Biochemist: The target is the chemotaxis protein CheW from Gemmatimonas.

Target sequence: MSTFKSTALFAVRRRAVSTVERATFVCFSIGAHRLAGPVELIDRVLRPSTDTPGVSFEGRELPYADLASPLGLALGGGAVGLRRVLVAHVNDTWWALPVDAVHDVVSVDASEVLPLPAGHPDAHRVGAIATFTRGGSTVLVLDLVRLLR

Starting minibinder: MTPREEAIAEAERRRENSPEILEERFGIPPGTPFIARYHVSPDGSEIRLAVLLPGTQELFVVREVRR

In silico complex, binder last:
């Protein structure tokens, strides 16, 4: 046995953070549905413009794109001024996606992210690829790459 | 250490030193709640910092591409 321990071993034992094996999601809602997108695909959440059919982001004018209708959902519930716009970067294109609210950014152990089986109603109908639970609610992870082609 | 392990160690170090830097960088008044998450890409080539202001529901993301 070595009489000293490597600095890497001490650093690992002193780090209680589970950043390895974790997935990070932006959590948002459309109507009554709790949804999530991978943080790798979302560059900003900002307030909607009332004067134009889109938003400005990093010198680009991004027209609004409809995420809700392809999911079979409707934007709804709150006052329009409470809505937010996800700026997603998917397939080398920026998309401005109105949503009803943005609730959280969460890190979830990969083991808690449960893939939806082929043929699951949410996988087919809503475009979800996985689920996880947060605060007692099921959150659907969307396949933004497929939805925003 | 692998590139991914190096990026994770860097993200952990930034979490320990970040609150006042993030407040200054994003113009967050002291005492305002915010949520900050560092995310390391699977191959370690990128660290993302996502900062959500729950009060305004605005999110900022900064990306650092690593070699």
């Amino acid at each position: 046995m070595s009489t000293f321990k490597s600095t890497a071993l001490f650093a690992v034992r002193r780090r209680a953070v589970s950043t390895v094996e974790r997935a990070t999601f932006v959590c948002f809602s459309i109507g009554a549905h709790r949804l999530a997108g991978p943080v790798e695909l979302i560059d900003r959440v900002l307030r909607p413009s009332t004067d134009t059919p889109g938003v400005s982001f990093e010198g680009r004018e991004l027209p609004y794109a409809d995420l809700a209708s392809p999911l079979g959902l409707a934007l709804g519930g709150g006052a329009v001024g409470l809505r937010r716009v996800l700026v997603a970067h998917v397939n080398d294109t920026w998309w401005a996606l109105p949503v009803d609210a943005v609730h959280d950014v969460v890190s979830v152990d990969a083991s808690e992210v449960l893939p939806l089986p082929a043929g699951h109603p949410d996988a087919h109908r809503v475009g979800a690829i996985a689920t996880f639970t947060r605060g007692g609610s099921t959150v659907l992870v969307l396949d933004l790459v497929r939805l925003l082609r | 250490m692998t590139p991914r392990e190096e990026a994770i160690a860097e993200a952990e170090r930034r979490r320990e030193n970040s609150p006042e830097i993030l407040e200054e960088r994003f113009g967050i008044p002291p005492g305002t709640p915010f949520i900050a998450r560092y995310h390391v890409s699977p191959d370690g080539s990128e660290i993302r910092l996502a900062v959500l202001l729950p009060g305004t529901q605005e999110l900022f993301v900064v990306r650092e591409v690593r070699r």

Structural biologist: Every structure and binding outcome here is a prediction from a computed interface, not a measurement.

Biochemist: Would you class the binder mutation L52P as affinity-enhancing, affinity-reducing or neutral?

Structural biologist: Strongly affinity-reducing, by prediction. L52, on the binder's second strand, rests against target D104 and V105, and the proline mutant has no reliable bound arrangement. Proline lacks an amide hydrogen and restricts the backbone, so it probably disrupts the strand.

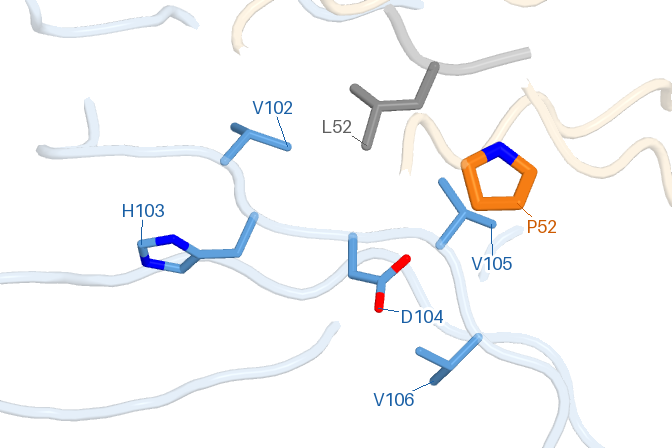
L52P laid onto the earlier design's pose near target V102 to V106, with the old side chain gray, the new one orange and target residues blue. In every panel, a dashed line is a polar contact in that particular model; the description keeps to bonds found in a majority of the models.

Biochemist: What is the expected outcome of L52Y?

Structural biologist: Probably unchanged binding. Tyrosine keeps the packing on target D104 and V105, extends it to V102 and H103, and hydrogen-bonds to their backbone. The binder shifts, though, and its Q57 leaves target A101. There seems to be room for a ring, without net gain, so the starting design remains the parent sequence.

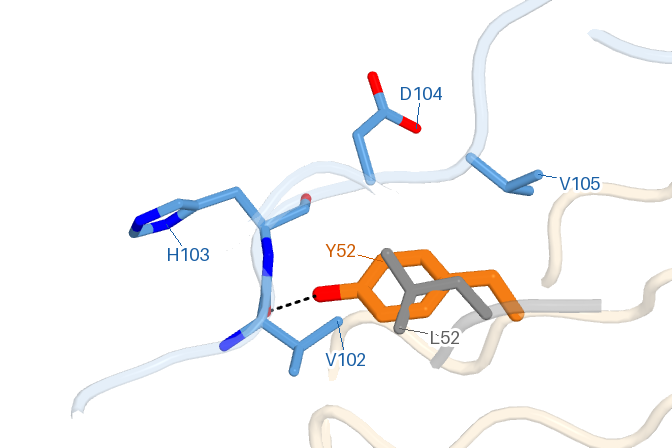
L52Y beside target V102, H103, D104 and V105.

Biochemist: What happens to binding with A50L and Q57T together?

Structural biologist: No meaningful shift is predicted. On the second strand, leucine packs against target V39, which alanine only grazed. On the third, threonine hydrogen-bonds to target R84 but gives up glutamine's packing on R84, A101 and V102 and its bond to the V102 backbone. Gains and losses may cancel, and neither mutation is kept.

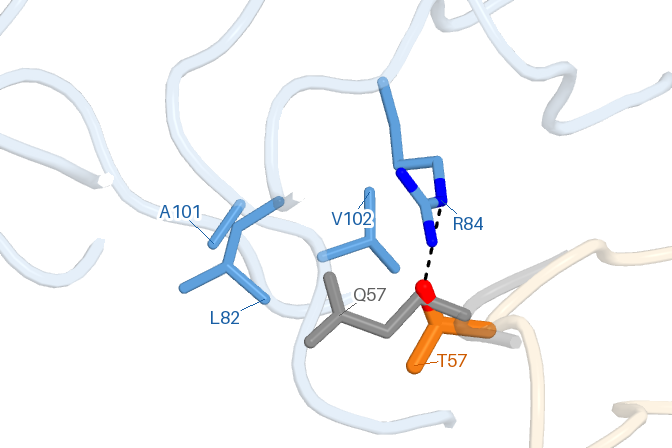
Q57T with target L82, R84, A101 and V102.

Biochemist: Is it true that E12A would leave binding unaffected?

Structural biologist: No, predicted binding rises. E12, in the binder's first helix, only brushes target R15 and V17, and alanine makes no lasting contact. Binder R37 also ends up near target R134, a pairing of like charges, so the contacts don't explain the gain. Alanine may simply favor the helix. This mutant becomes the parent sequence.

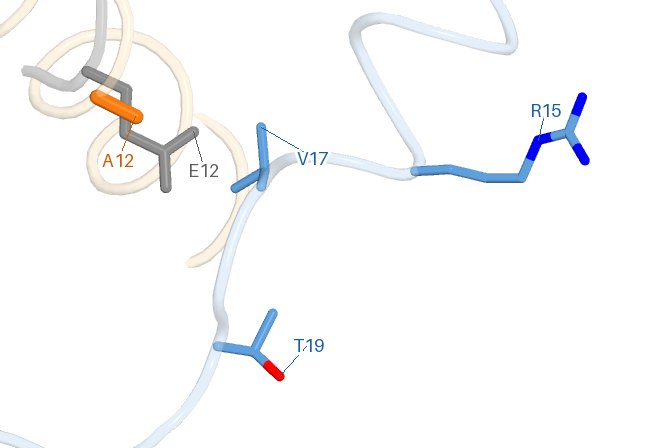
E12A near target R15, V17 and T19.

Biochemist: I need a binder at least as good as the parent sequence. Does A50M with L59I clear that bar?

Structural biologist: No, it is predicted to fall far short, with no dependable docking. A50 hardly reaches target V39 and V105, while L59, on the third strand, packs on V26 and V45 and pairs backbone to backbone with V45. A long methionine or a beta-branched isoleucine might crowd this greasy patch, but I can't separate their effects.

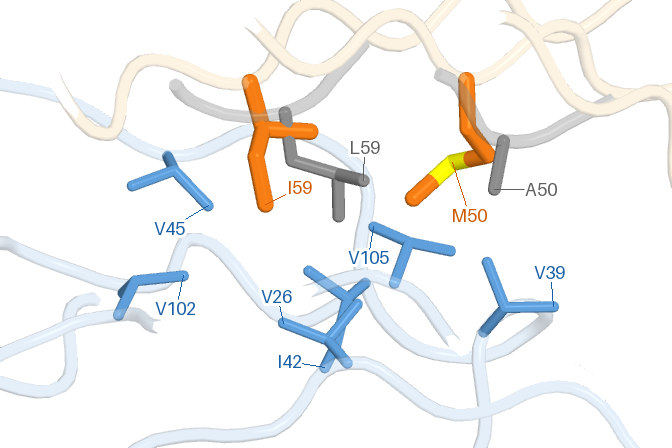
L59I and A50M with target V26, V39, I42, V45, V102 and V105.

Biochemist: Assess whether I35N damages binding.

Structural biologist: It does; modelled binding suffers badly. I35, on the first strand, lightly touches target D104 and V105. Asparagine hydrogen-bonds to D104 and the V105 backbone and packs on V105, but binder L52 loses V105, and Q57 loses its packing on R84 and A101. The new bonds apparently don't repay the loss of a hydrophobic side chain that may support its neighbors.

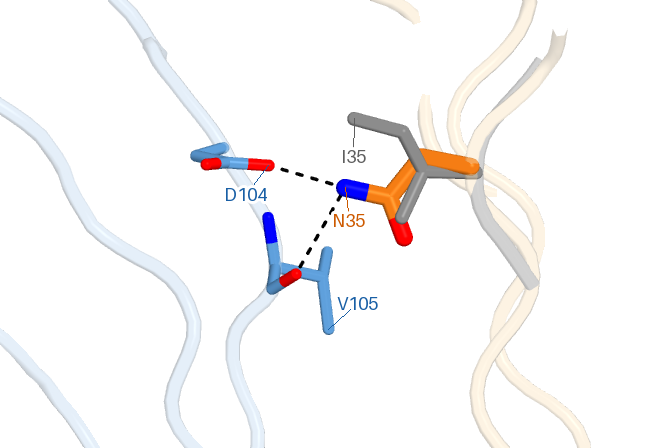
I35N beside target D104 and V105.

Biochemist: How would you classify I8M?

Structural biologist: As sharply affinity-reducing in the prediction. I8, in the first helix, skims target V17, S18 and T19, and methionine holds no contact. Binder R48 gains a bond to the backbone of target V39, while L59 comes off V26. That hardly explains so large a drop, though isoleucine may matter to the binder's own packing.

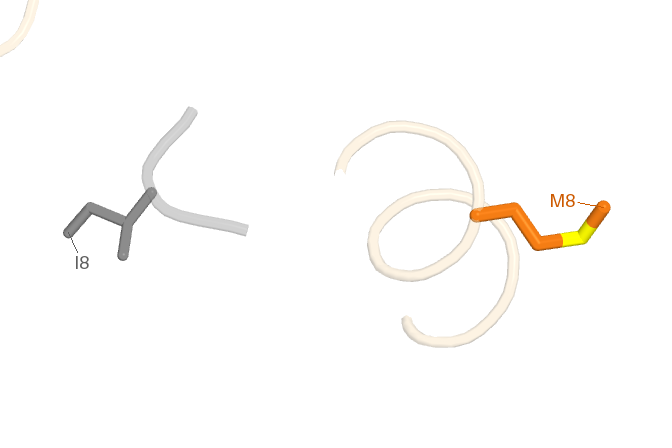
I8M, with the old binder laid onto the new pose and no target residue close enough to draw.

Biochemist: What do you expect from E5N?

Structural biologist: Probably much weaker binding. E5, in the same helix, is only just in reach of target T19. Asparagine has no persistent contact, and the binder repositions. The contacts offer no clear cause, but asparagine is a poorer helix former than glutamate.

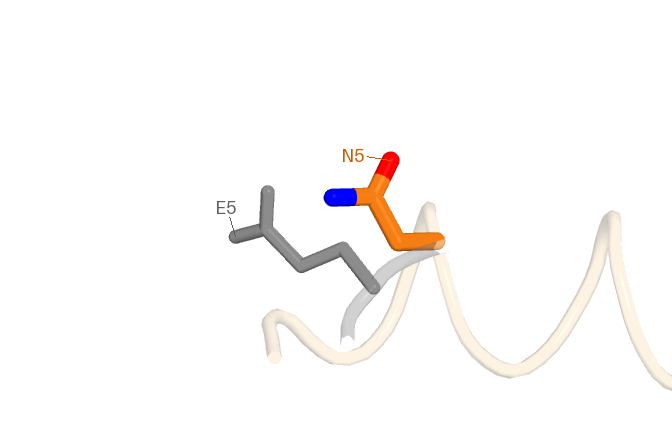
E5N, with the old binder laid onto the new pose and no target residue near enough to show.

Biochemist: What's the binding outcome of H39F plus T56D?

Structural biologist: A large predicted reduction, with no convincing complex. H39, on the first strand, packs on target T24, V39 and E40 and hydrogen-bonds to T24 and E40, bonds that a phenyl ring cannot make. T56, in a loop, bonds through its backbone to target R84, and aspartate could alter that loop. Either mutation, or both, may be responsible.

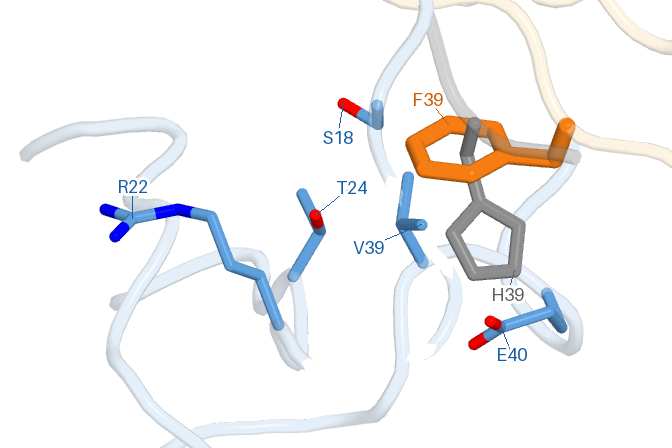
H39F with target S18, R22, T24, V39 and E40.

Biochemist: Would Q57E with E58R leave binding as it is?

Structural biologist: No, computed binding drops steeply, and the mutant finds no trustworthy pose. Glutamate at 57 lacks the amide donor that can bond to the backbone of target V102. Next along the third strand, E58 lies against target R47, so arginine there would put positive beside positive. Both are plausible causes, and neither is isolated.

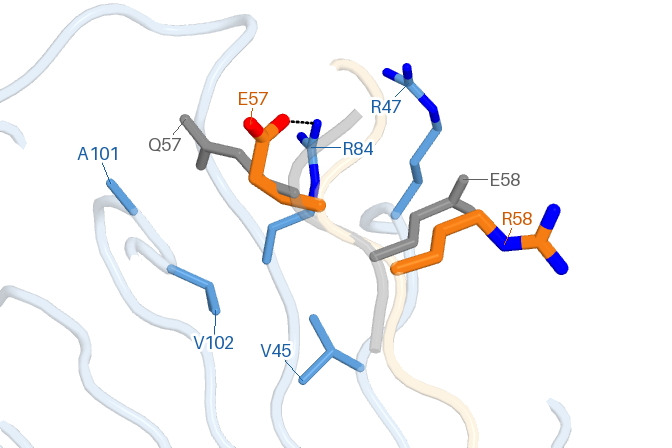
Q57E and E58R with target V45, R47, R84, A101 and V102.

Biochemist: Does I35K at least match the parent sequence?

Structural biologist: No, the prediction puts it far below. Lysine turns a light touch into a salt bridge with target D104, but the binder moves and L52 again loses target V105. Asparagine and lysine both add polar contacts and both fare badly, which suggests that position 35 needs hydrophobic bulk.

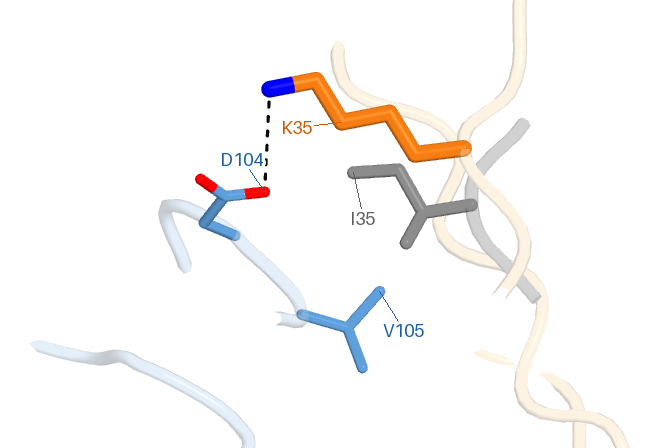
I35K beside target D104 and V105.

Biochemist: Do R4T and L59I together damage binding?

Structural biologist: They do, severely, in the model. Threonine loses the faint contact that R4, in the first helix, makes with target E21. Isoleucine keeps V26 and the pairing with V45 and adds V105, but drops the backbone bond with R44. The pose shifts, and binder H39, L52 and Q57 lose contacts. L59I features in both this failure and an earlier one, but never alone, so it is only a suspect.

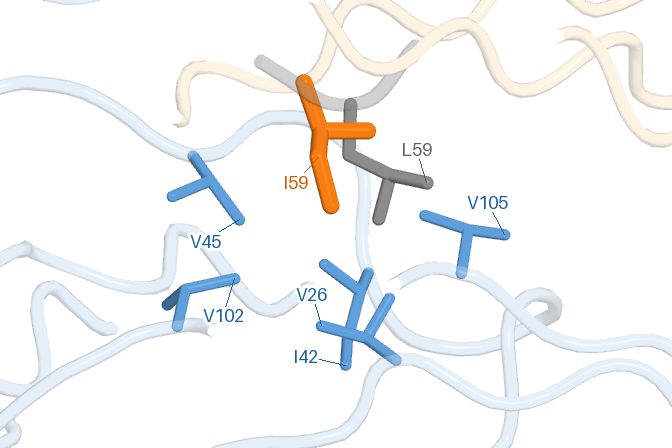
L59I among target V26, I42, V45, V102 and V105.

Biochemist: Is E16A with Q57R affinity-enhancing, affinity-reducing or neutral?

Structural biologist: Affinity-enhancing, as predicted. E16, in the first helix, forms a salt bridge with target R15 in the starting design, but has no stable contact in the parent sequence, and neither does alanine. R57 keeps the packing on target R84 and the bond to the V102 backbone, gives up packing on A101 and V102, and bonds to R84 through its own backbone.

Elsewhere, binder I35 settles onto target V105 and R37 onto T24 and V106, while H39 loses its bonds to T24 and E40. Better seating of the strands may explain the gain, but neither mutation can take sole credit. Both join E12A in the parent sequence.

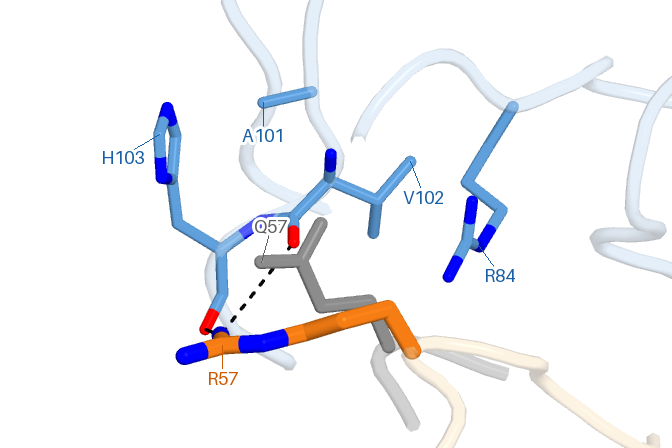
Q57R with target R84, A101, V102 and H103.

Biochemist: What outcome is expected for S41E?

Structural biologist: Probably greatly diminished binding. S41 is in a loop with no regular target contact, and glutamate just reaches target E40. Binder R63 gains a salt bridge with D43, but I35 leaves V105, R37 leaves T24, and R48 loses its bond to the I42 backbone. Repulsion from E40 or a disturbed loop could be the cause.

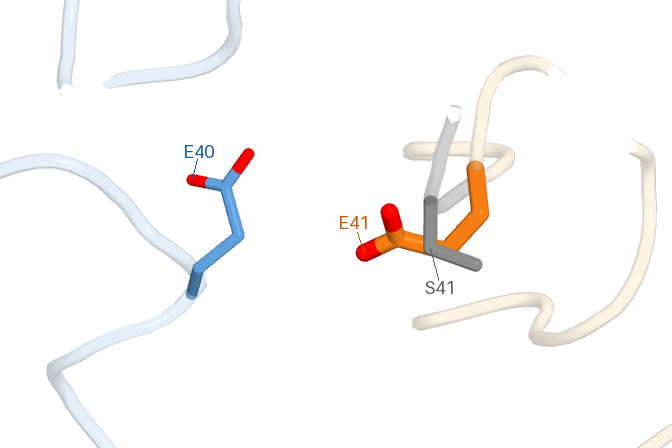
S41E near target E40.

Biochemist: And what does R37N do to binding?

Structural biologist: No real change is predicted. On the first strand, asparagine keeps the bond to the backbone of target V105 and loses arginine's packing on T24, V105 and V106. It also removes a positive charge near R134, which may offset that loss. The parent sequence keeps R37.

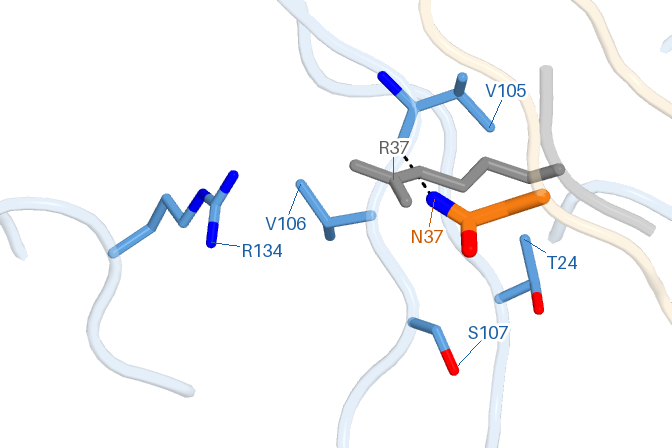
R37N with target T24, V105, V106, S107 and R134.

Biochemist: Is it true that F60Y would leave binding unaffected?

Structural biologist: Yes, it is predicted to be essentially unaffected. Either ring packs on target R44 from the third strand, and the hydroxyl adds no contact. The aromatic face seems to be what counts, and F60 stays.

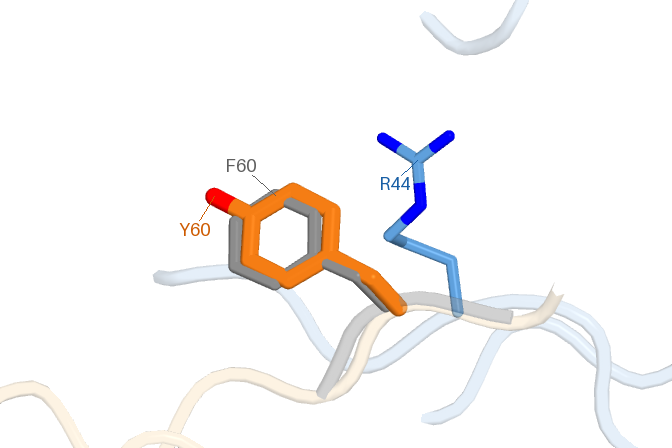
F60Y beside target R44.

Biochemist: Does H39R bind at least as well as the parent sequence?

Structural biologist: No, it falls far short in the prediction. Arginine keeps histidine's packing on target V39 and E40 and adds a salt bridge to E40. But the binder shifts, R4 loses its salt bridge to target E21, I35 leaves V105 and R37 leaves T24. The longer side chain may win its charge pair by displacing the rest.

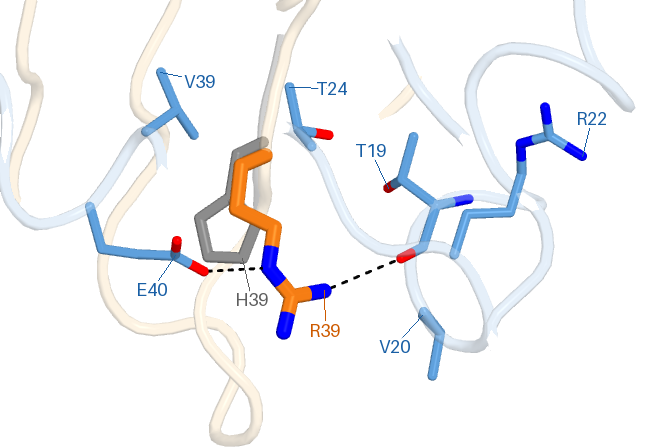
H39R, with the old binder laid onto the new pose, near target T19, V20, R22, T24, V39 and E40.

Biochemist: Which design is best overall?

Structural biologist: The one carrying E12A, E16A and Q57R. It is predicted to bind far better than the start, with a confidently modelled interface.

Final sequence: MTPREEAIAEAARRRANSPEILEERFGIPPGTPFIARYHVSPDGSEIRLAVLLPGTRELFVVREVRR

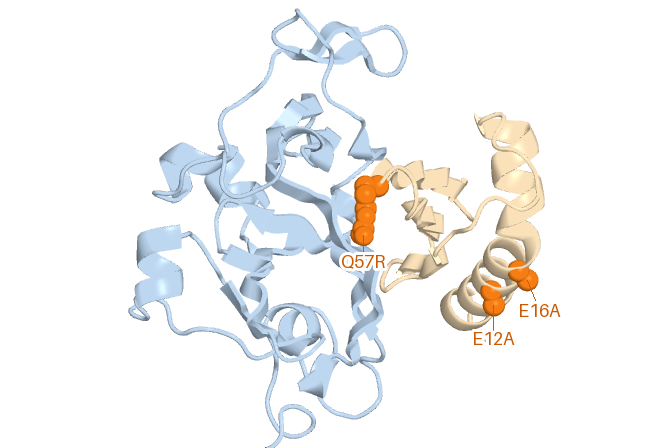
The whole final complex, with the target pale blue, the binder pale orange and side chains that differ from the start as orange spheres.

Biochemist: So what does this target want from a binder?

Structural biologist: The predictions favor a binder sheet that pairs with the target's backbone at V45 and covers its valines. That means leucine at binder 59 against V45 and V105, isoleucine at 35 against V105, and leucine or tyrosine at 52 against D104. Position 37 bonds to the V105 backbone as arginine or asparagine, and histidine at 39 fits against V39 and E40.

Around that core, they favor an aromatic ring at binder 60 on target R44, E58 beside R47, and R48 bridging to D43, with V61 packing there and R4 reaching E21. Arginine at 57, against R84 and the V102 backbone, is favored together with alanine at 16, and alanine at 12 helps by itself.

They disfavor proline at 52, asparagine or lysine at 35, arginine at 39 and glutamate at 41. Even the lightly contacting I8 and E5 are best left in place. Against this target, a new salt bridge or hydrogen bond is a poor trade in the predictions when the surrounding packing is lost.